The nanobody covered a largely helical face of a bacterial acyl carrier protein, where a patch of hydrophobic side chains lay among many acidic ones. All structures and outcomes here were computed, with each verdict resting on a model's assessment of the interface rather than on an experiment.

Target sequence: MEKEEIFNKIADIISDQFDVERSTITETLNFKTDLDADSIDFVEFVLELEDTFNAEISDEDAEKLNTIDEAVNYILAQQSK

Starting nanobody: QVQLVETGGGLVQPGGSLRLSCAASGFFFRFLGYGWARQVPGKGLEWVSYISDDGTTYYQDSVKGRFTISRDNAKSTVYLQMNSLKPEDTAVYYCATMFYLRHRNELYESWGQGTQVTVSS

In silico complex, binder last:
């Protein structure tokens, strides 16, 4: 899966889940500071990432992911293994 | 996905003590609340105790003062300290987590396989 495709899928999830206008979403969006999300919202977001990309994301790794670009790179690295 | 494994069950005499452990793996231990439920033979499943992500605890009246739930976020583990055990505490004890997924409009739940506690002389 290409980096651009991964970004678009993540941005679509964020737009739908958090009611954010799709056109405002960039690679630097920070999940923890730029969204009005509680802890369960973040858990749901990570679950959606796992389902969409057939990935397993550990608690330790999820805590290190702050921006869309970081999530995109994480998923790319998982797919090359 | 959250996976839960209970340990610490066994046979104990009335008045004895046991400490159950629930090892959680997967994601987000510190963001979730966890509880213990028990299946008494011939009866339905009942909640025993719960601990929220911020450490707030709840107990069923029948165990209050005898059981203590706690969590260790560094070890991703929930504990149930059971003191002054009675024959009526005999059950399979399950660790569980539940939370509502607002976007999916569904209840997420994960349960361990259970650990047997038997209180008998």

Residues are numbered sequentially along each chain, without an antibody numbering scheme. The target's hydrophobic patch comprised I40, F42, V43, V46 and L47. The binder's CDR1 loop laid F27, F28 and F31 on it and reached the target's D59 and E63. From CDR3, F99 and L101 also met the patch, while R102 and R104 paired with target carboxylates. Each trial made one mutation in the reference, meaning the best design up to that point.

## Trial 1: F31D

F31D left the modelled interface about level with the starting design. The CDR1 phenylalanine had rested against target S39 and V43, whereas aspartate touched only S39 and hydrogen-bonded to it. The pose shifted, with binder F27 and Y108 finding new packing as F28 lost some contacts. These exchanges may have cancelled out, and F31 was retained.

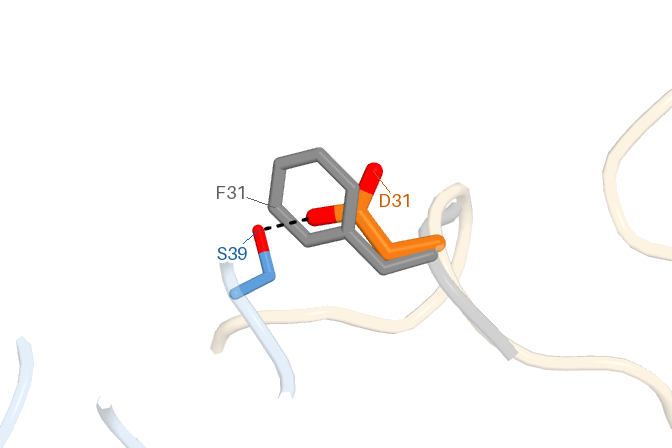
F31D near target S39, with the old binder laid onto the new pose, the old side chain in gray, the new one in orange and target residues in blue. Dashes in these pictures mark polar contacts in a single prediction; the description keeps to bonds found in a majority of the models.

## Trial 2: D53V

The calculation was essentially indifferent to D53V. This CDR2 aspartate had only grazed target S39, and valine made no lasting contact. Although packing around binder F28 and F31 rearranged, position 53 itself seemed to contribute little. The reference stayed unchanged.

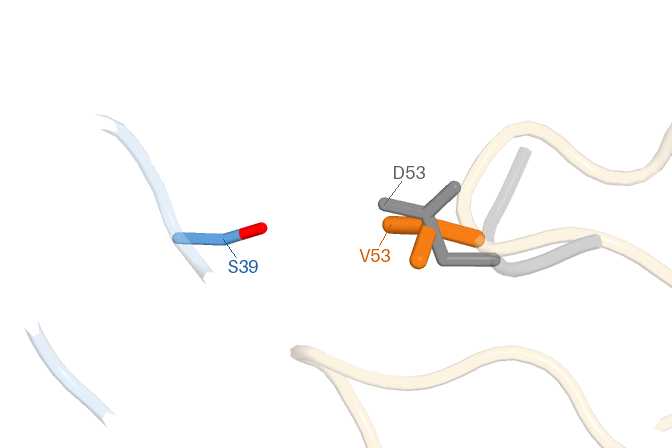
D53V beside target S39.

## Trial 3: Y108H

Y108H came out ahead in the prediction and became the reference. Neither tyrosine nor histidine at this CDR3 position touched the target consistently. Elsewhere, binder F31 gained packing on target F42 and E63, and R104 on L47, while F99 lost target V43 and R102 lost its salt bridge to D38. An indirect effect on how the loops sat is plausible, but the contacts did not establish a cause.

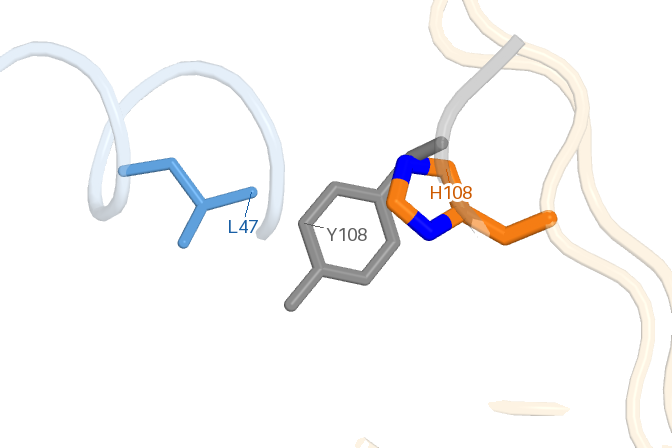
Y108H with target L47.

## Trial 4: F31W

With F31W the modelled interface improved, and tryptophan was carried forward. In the reference, phenylalanine had packed against target S39, F42, V43 and E63, with a backbone hydrogen bond to S39. Tryptophan preserved all of this and also reached D59 and A62. Its larger ring system probably covered more of the surface between the hydrophobic patch and the neighboring acidic stretch.

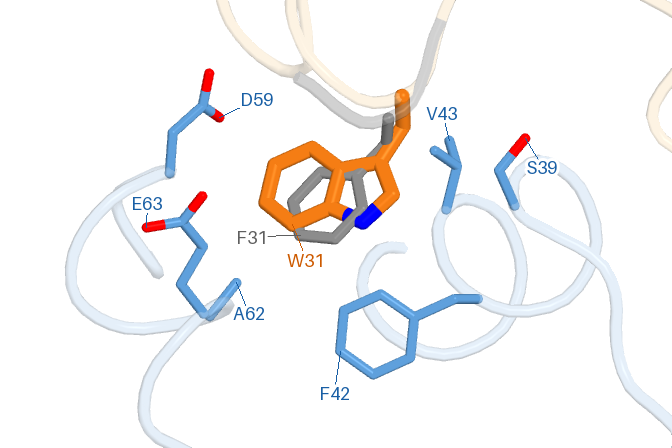
F31W among target S39, F42, V43, D59, A62 and E63.

## Trial 5: H103E

H103E made no appreciable difference to the prediction. Glutamate lost the hydrogen bonds that the CDR3 histidine had made to the backbone of target Q17 and to E44. It still packed on both residues and kept its own backbone hydrogen bond to E44, suggesting that the loop's path mattered more here than the side chain. H103 remained.

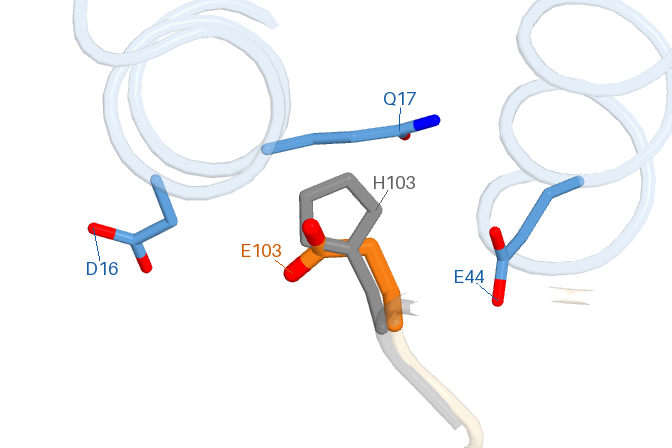
H103E near target D16, Q17 and E44.

## Trial 6: F28T

F28T was strongly disfavored by the calculation and was discarded. The CDR1 phenylalanine had lain on target V43 and L47. Threonine kept the backbone hydrogen bond to target D59 and packed there instead, while binder W31 lost its contact with D59. A short, polar side chain presumably could not replace the ring's hydrophobic cover, even with the backbone bond intact.

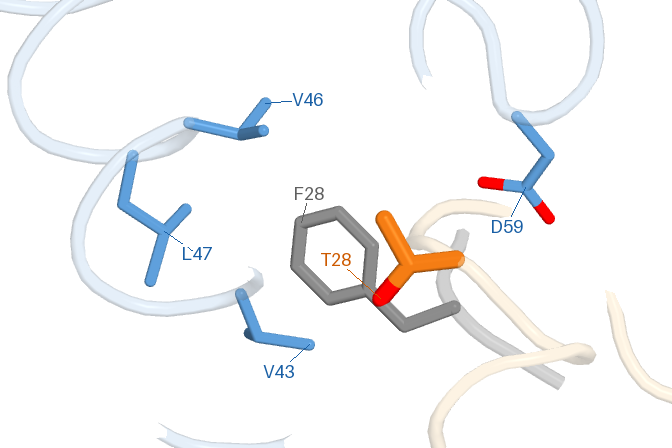
F28T with target V43, V46, L47 and D59.

## Trial 7: F27L

The prediction held steady with F27L, so the reference stood. By this stage the CDR1 phenylalanine lay against target S58 and D59, and leucine touched only D59. Both target residues are polar, which may explain why exchanging one hydrophobic side chain for a smaller one mattered so little.

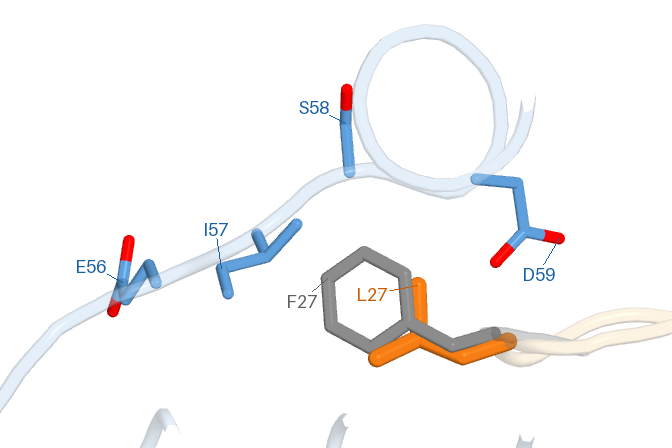
F27L alongside target E56, I57, S58 and D59.

## Trial 8: W31H

W31H made the design less likely to bind, by the model, and tryptophan was kept. Histidine hydrogen-bonded to target S39 and E63 and still packed on S39, F42 and V43, but no longer packed on D59, A62 or E63. Binder F28 traded target L47 for A62, and F29 and H103 lost hydrogen bonds. The new polar contacts apparently did not make up for tryptophan's broader coverage and these nearby losses.

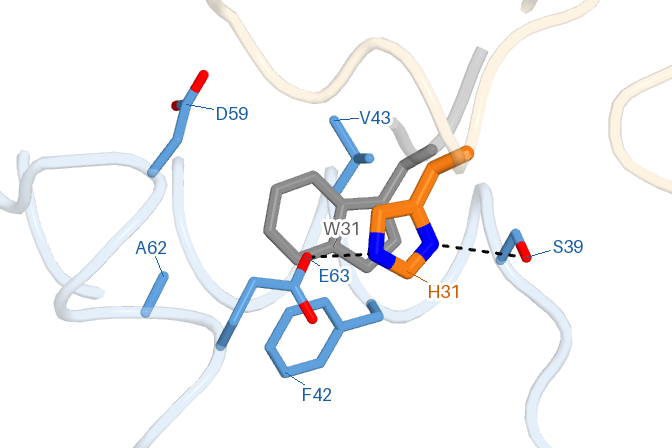
W31H among target S39, F42, V43, D59, A62 and E63.

## Trial 9: L101V

The modelled interface deteriorated sharply with L101V, which was dropped. The CDR3 leucine had packed against target E44, but with valine the model could not place the binder confidently, leaving no reliable new contacts to compare. Valine is shorter and branches closer to the backbone, so it may have fitted poorly or disturbed the loop. Leucine's modest contact alone did not explain so large an effect.

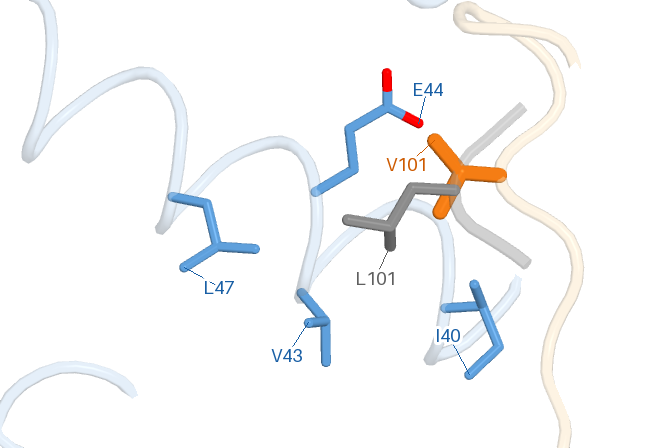
L101V with target I40, V43, E44 and L47.

## Trial 10: R30K

R30K was computed to be neutral. At this CDR1 position, lysine reproduced both arginine's packing on target E63 and its salt bridge to that residue. Either long, positively charged side chain seemed able to reach the carboxylate, and arginine stayed.

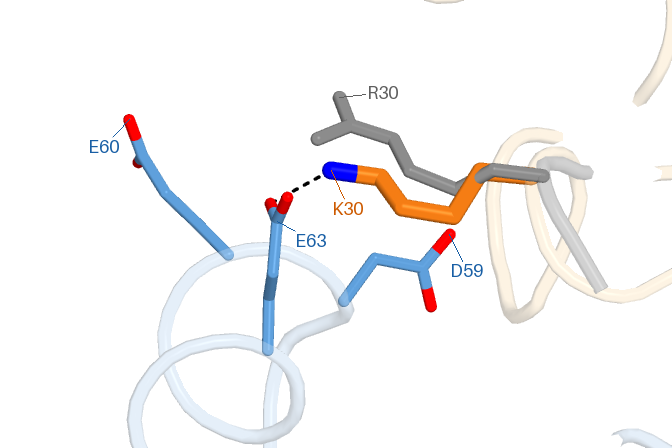
R30K near target D59, E60 and E63.

## Trial 11: F27K

F27K came out far ahead in the prediction and became the new reference. Phenylalanine's packing on target S58 and D59 gave way to a salt bridge with E50 and a hydrogen bond to the backbone of I57. Lysine's flexible chain ends in a charged amino group suited to both carboxylates and backbone carbonyls. Since leucine had changed little here, the gain probably came from these new polar interactions rather than from simply removing the ring.

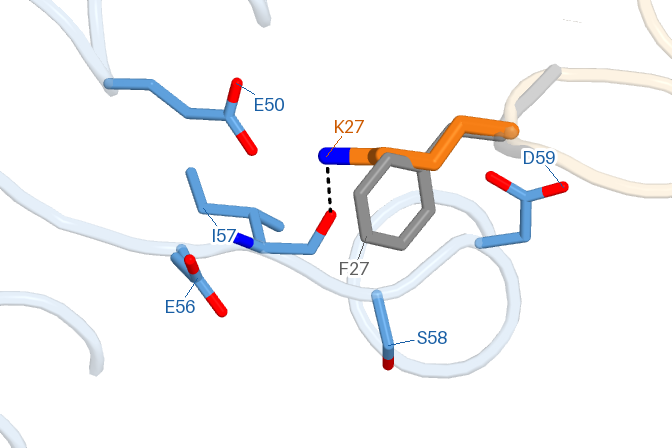
F27K with target E50, E56, I57, S58 and D59.

## Trial 12: L101R

L101R was computed to be unfavorable, so leucine remained. Arginine kept the packing on target E44, added packing and a hydrogen bond at L47, and formed salt bridges with E48 and D51. Binder F99 gained packing too. However, binder R104 lost its packing and backbone hydrogen bond to E44, and F29 lost its backbone bond to D59. The new arginine may have competed with R104, which already paired with the same carboxylates. Together with valine, it suggested that leucine's particular shape suited this site.

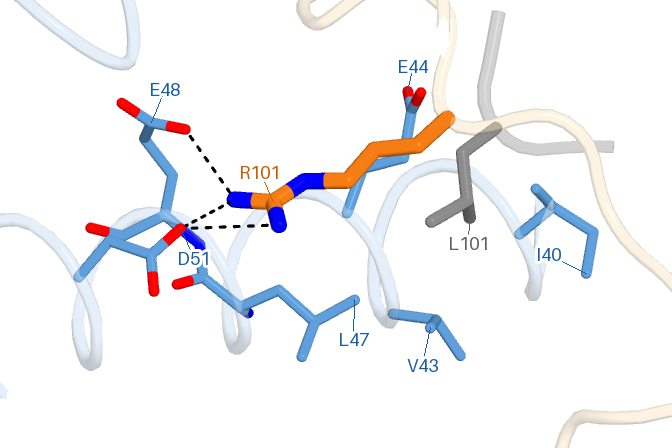
L101R among target I40, V43, E44, L47, E48 and D51.

## Trial 13: F29Y

F29Y fell behind in the prediction and was not kept. The CDR1 phenylalanine had engaged the target through a backbone hydrogen bond to D59, whereas tyrosine only brushed that residue. A side chain can influence a bond it does not make itself, and the added hydroxyl may have altered how the loop presented its backbone.

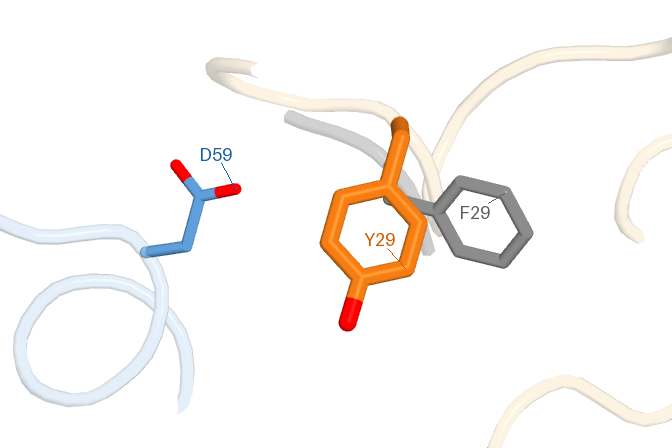
F29Y beside target D59.

## Trial 14: L32F

L32F neither helped nor hurt the modelled interface appreciably. The CDR1 leucine had scarcely reached target I40, while phenylalanine packed on I40 and V43. Binder F29, however, lost its backbone hydrogen bond to target D59, which may have offset the added hydrophobic contact. The reference kept L32.

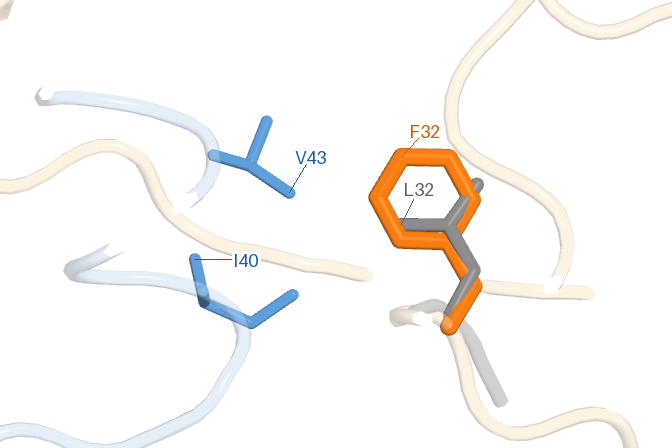
L32F with target I40 and V43.

## Trial 15: M98L

The calculation barely distinguished M98L from the reference, and methionine stayed. Neither side chain at this CDR3 position made sustained contact with the target, so swapping similar hydrophobic residues had little obvious means of changing the interface.

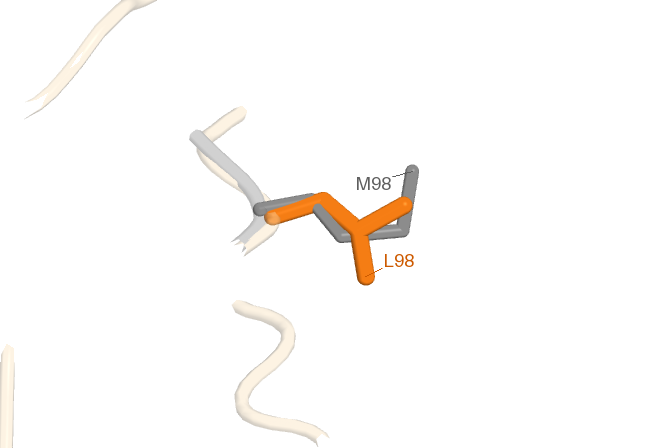
M98L, with no target residue close enough to be drawn.

## Trial 16: E109Q

E109Q left the prediction much as it was and was not adopted. Neither the CDR3 glutamate nor the glutamine engaged the target steadily. Removing a negative charge might be expected to help against an acidic protein, but at this distance from its surface no benefit emerged.

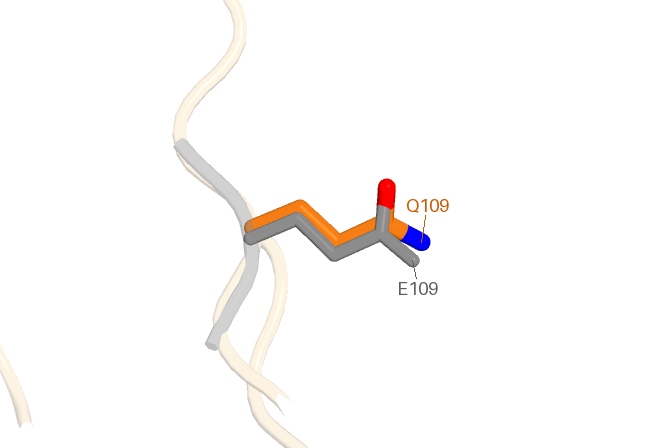
E109Q, with no target residue near enough to be shown.

## Trial 17: R30K

R30K, now made in the reference carrying K27, was again computed to be neutral. Lysine once more matched arginine's packing and salt bridge with target E63, so the two appeared interchangeable in both backgrounds. R30 was retained.

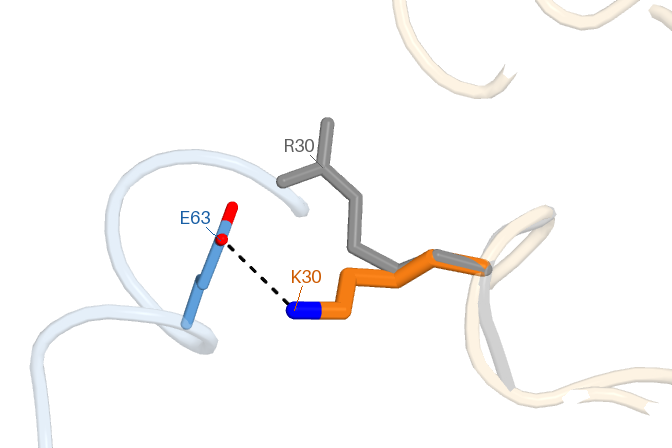
R30K next to target E63.

## Trial 18: R102Y

With R102Y the design was about as likely to bind as before, by the model. The CDR3 arginine had formed a salt bridge with target D41 and a backbone hydrogen bond to E44, while tyrosine only skimmed E44. The contacts did not explain why these losses were tolerated, although exposed salt bridges often contribute little because water competes for both charges. R102 stayed.

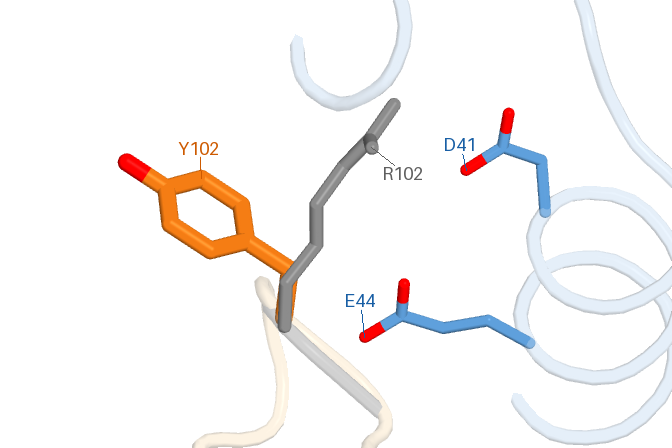
R102Y near target D41 and E44.

## The resulting design

The best design overall carried Y108H, F31W and F27K. It came out far ahead of the start in the prediction, and its interface was modelled with confidence.

Final nanobody: QVQLVETGGGLVQPGGSLRLSCAASGKFFRWLGYGWARQVPGKGLEWVSYISDDGTTYYQDSVKGRFTISRDNAKSTVYLQMNSLKPEDTAVYYCATMFYLRHRNELHESWGQGTQVTVSS

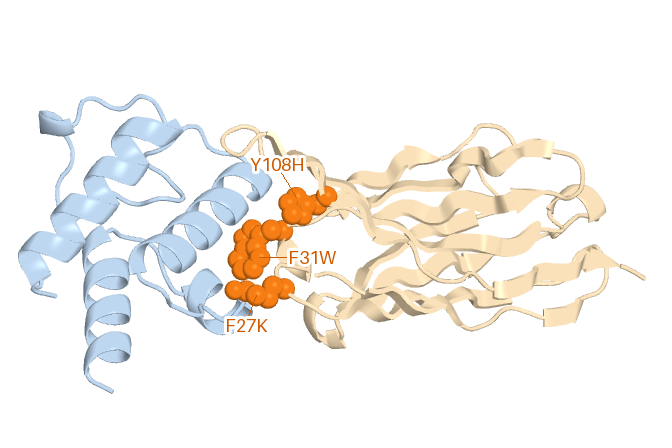
The whole final complex, with the target in pale blue, the binder in pale orange and side chains that differ from the start as orange spheres.

## What the predictions favored on this target

The predictions favored broad aromatic cover of the hydrophobic patch, with positive charges at particular points on its rim. In CDR1, F28 covered target V43, V46 and L47, and W31 spanned the surface from target S39 and F42 to A62 and E63. Lysine was preferred at binder position 27, where it reached target E50 and the I57 backbone, and either arginine or lysine served at position 30 opposite target E63. Phenylalanine was preferred to tyrosine at binder position 29, whose backbone bonded to target D59.

In CDR3, the calculation favored leucine at position 101 against target E44, and histidine over tyrosine at 108 for reasons that remained unclear. Binder F99 on target I40 and R104 on target E48 and D51 also formed part of the interface, but neither was mutated, so their importance was untested. Binder positions 32, 53, 98, 102, 103 and 109 tolerated the substitutions tried.

The changes to avoid, according to the model, were a small polar residue at binder position 28, histidine in place of W31, tyrosine at 29, and valine or arginine at 101. Even on this acidic surface, added positive charge was favored only selectively, helping where it found an available partner and falling behind where it appeared to crowd existing contacts.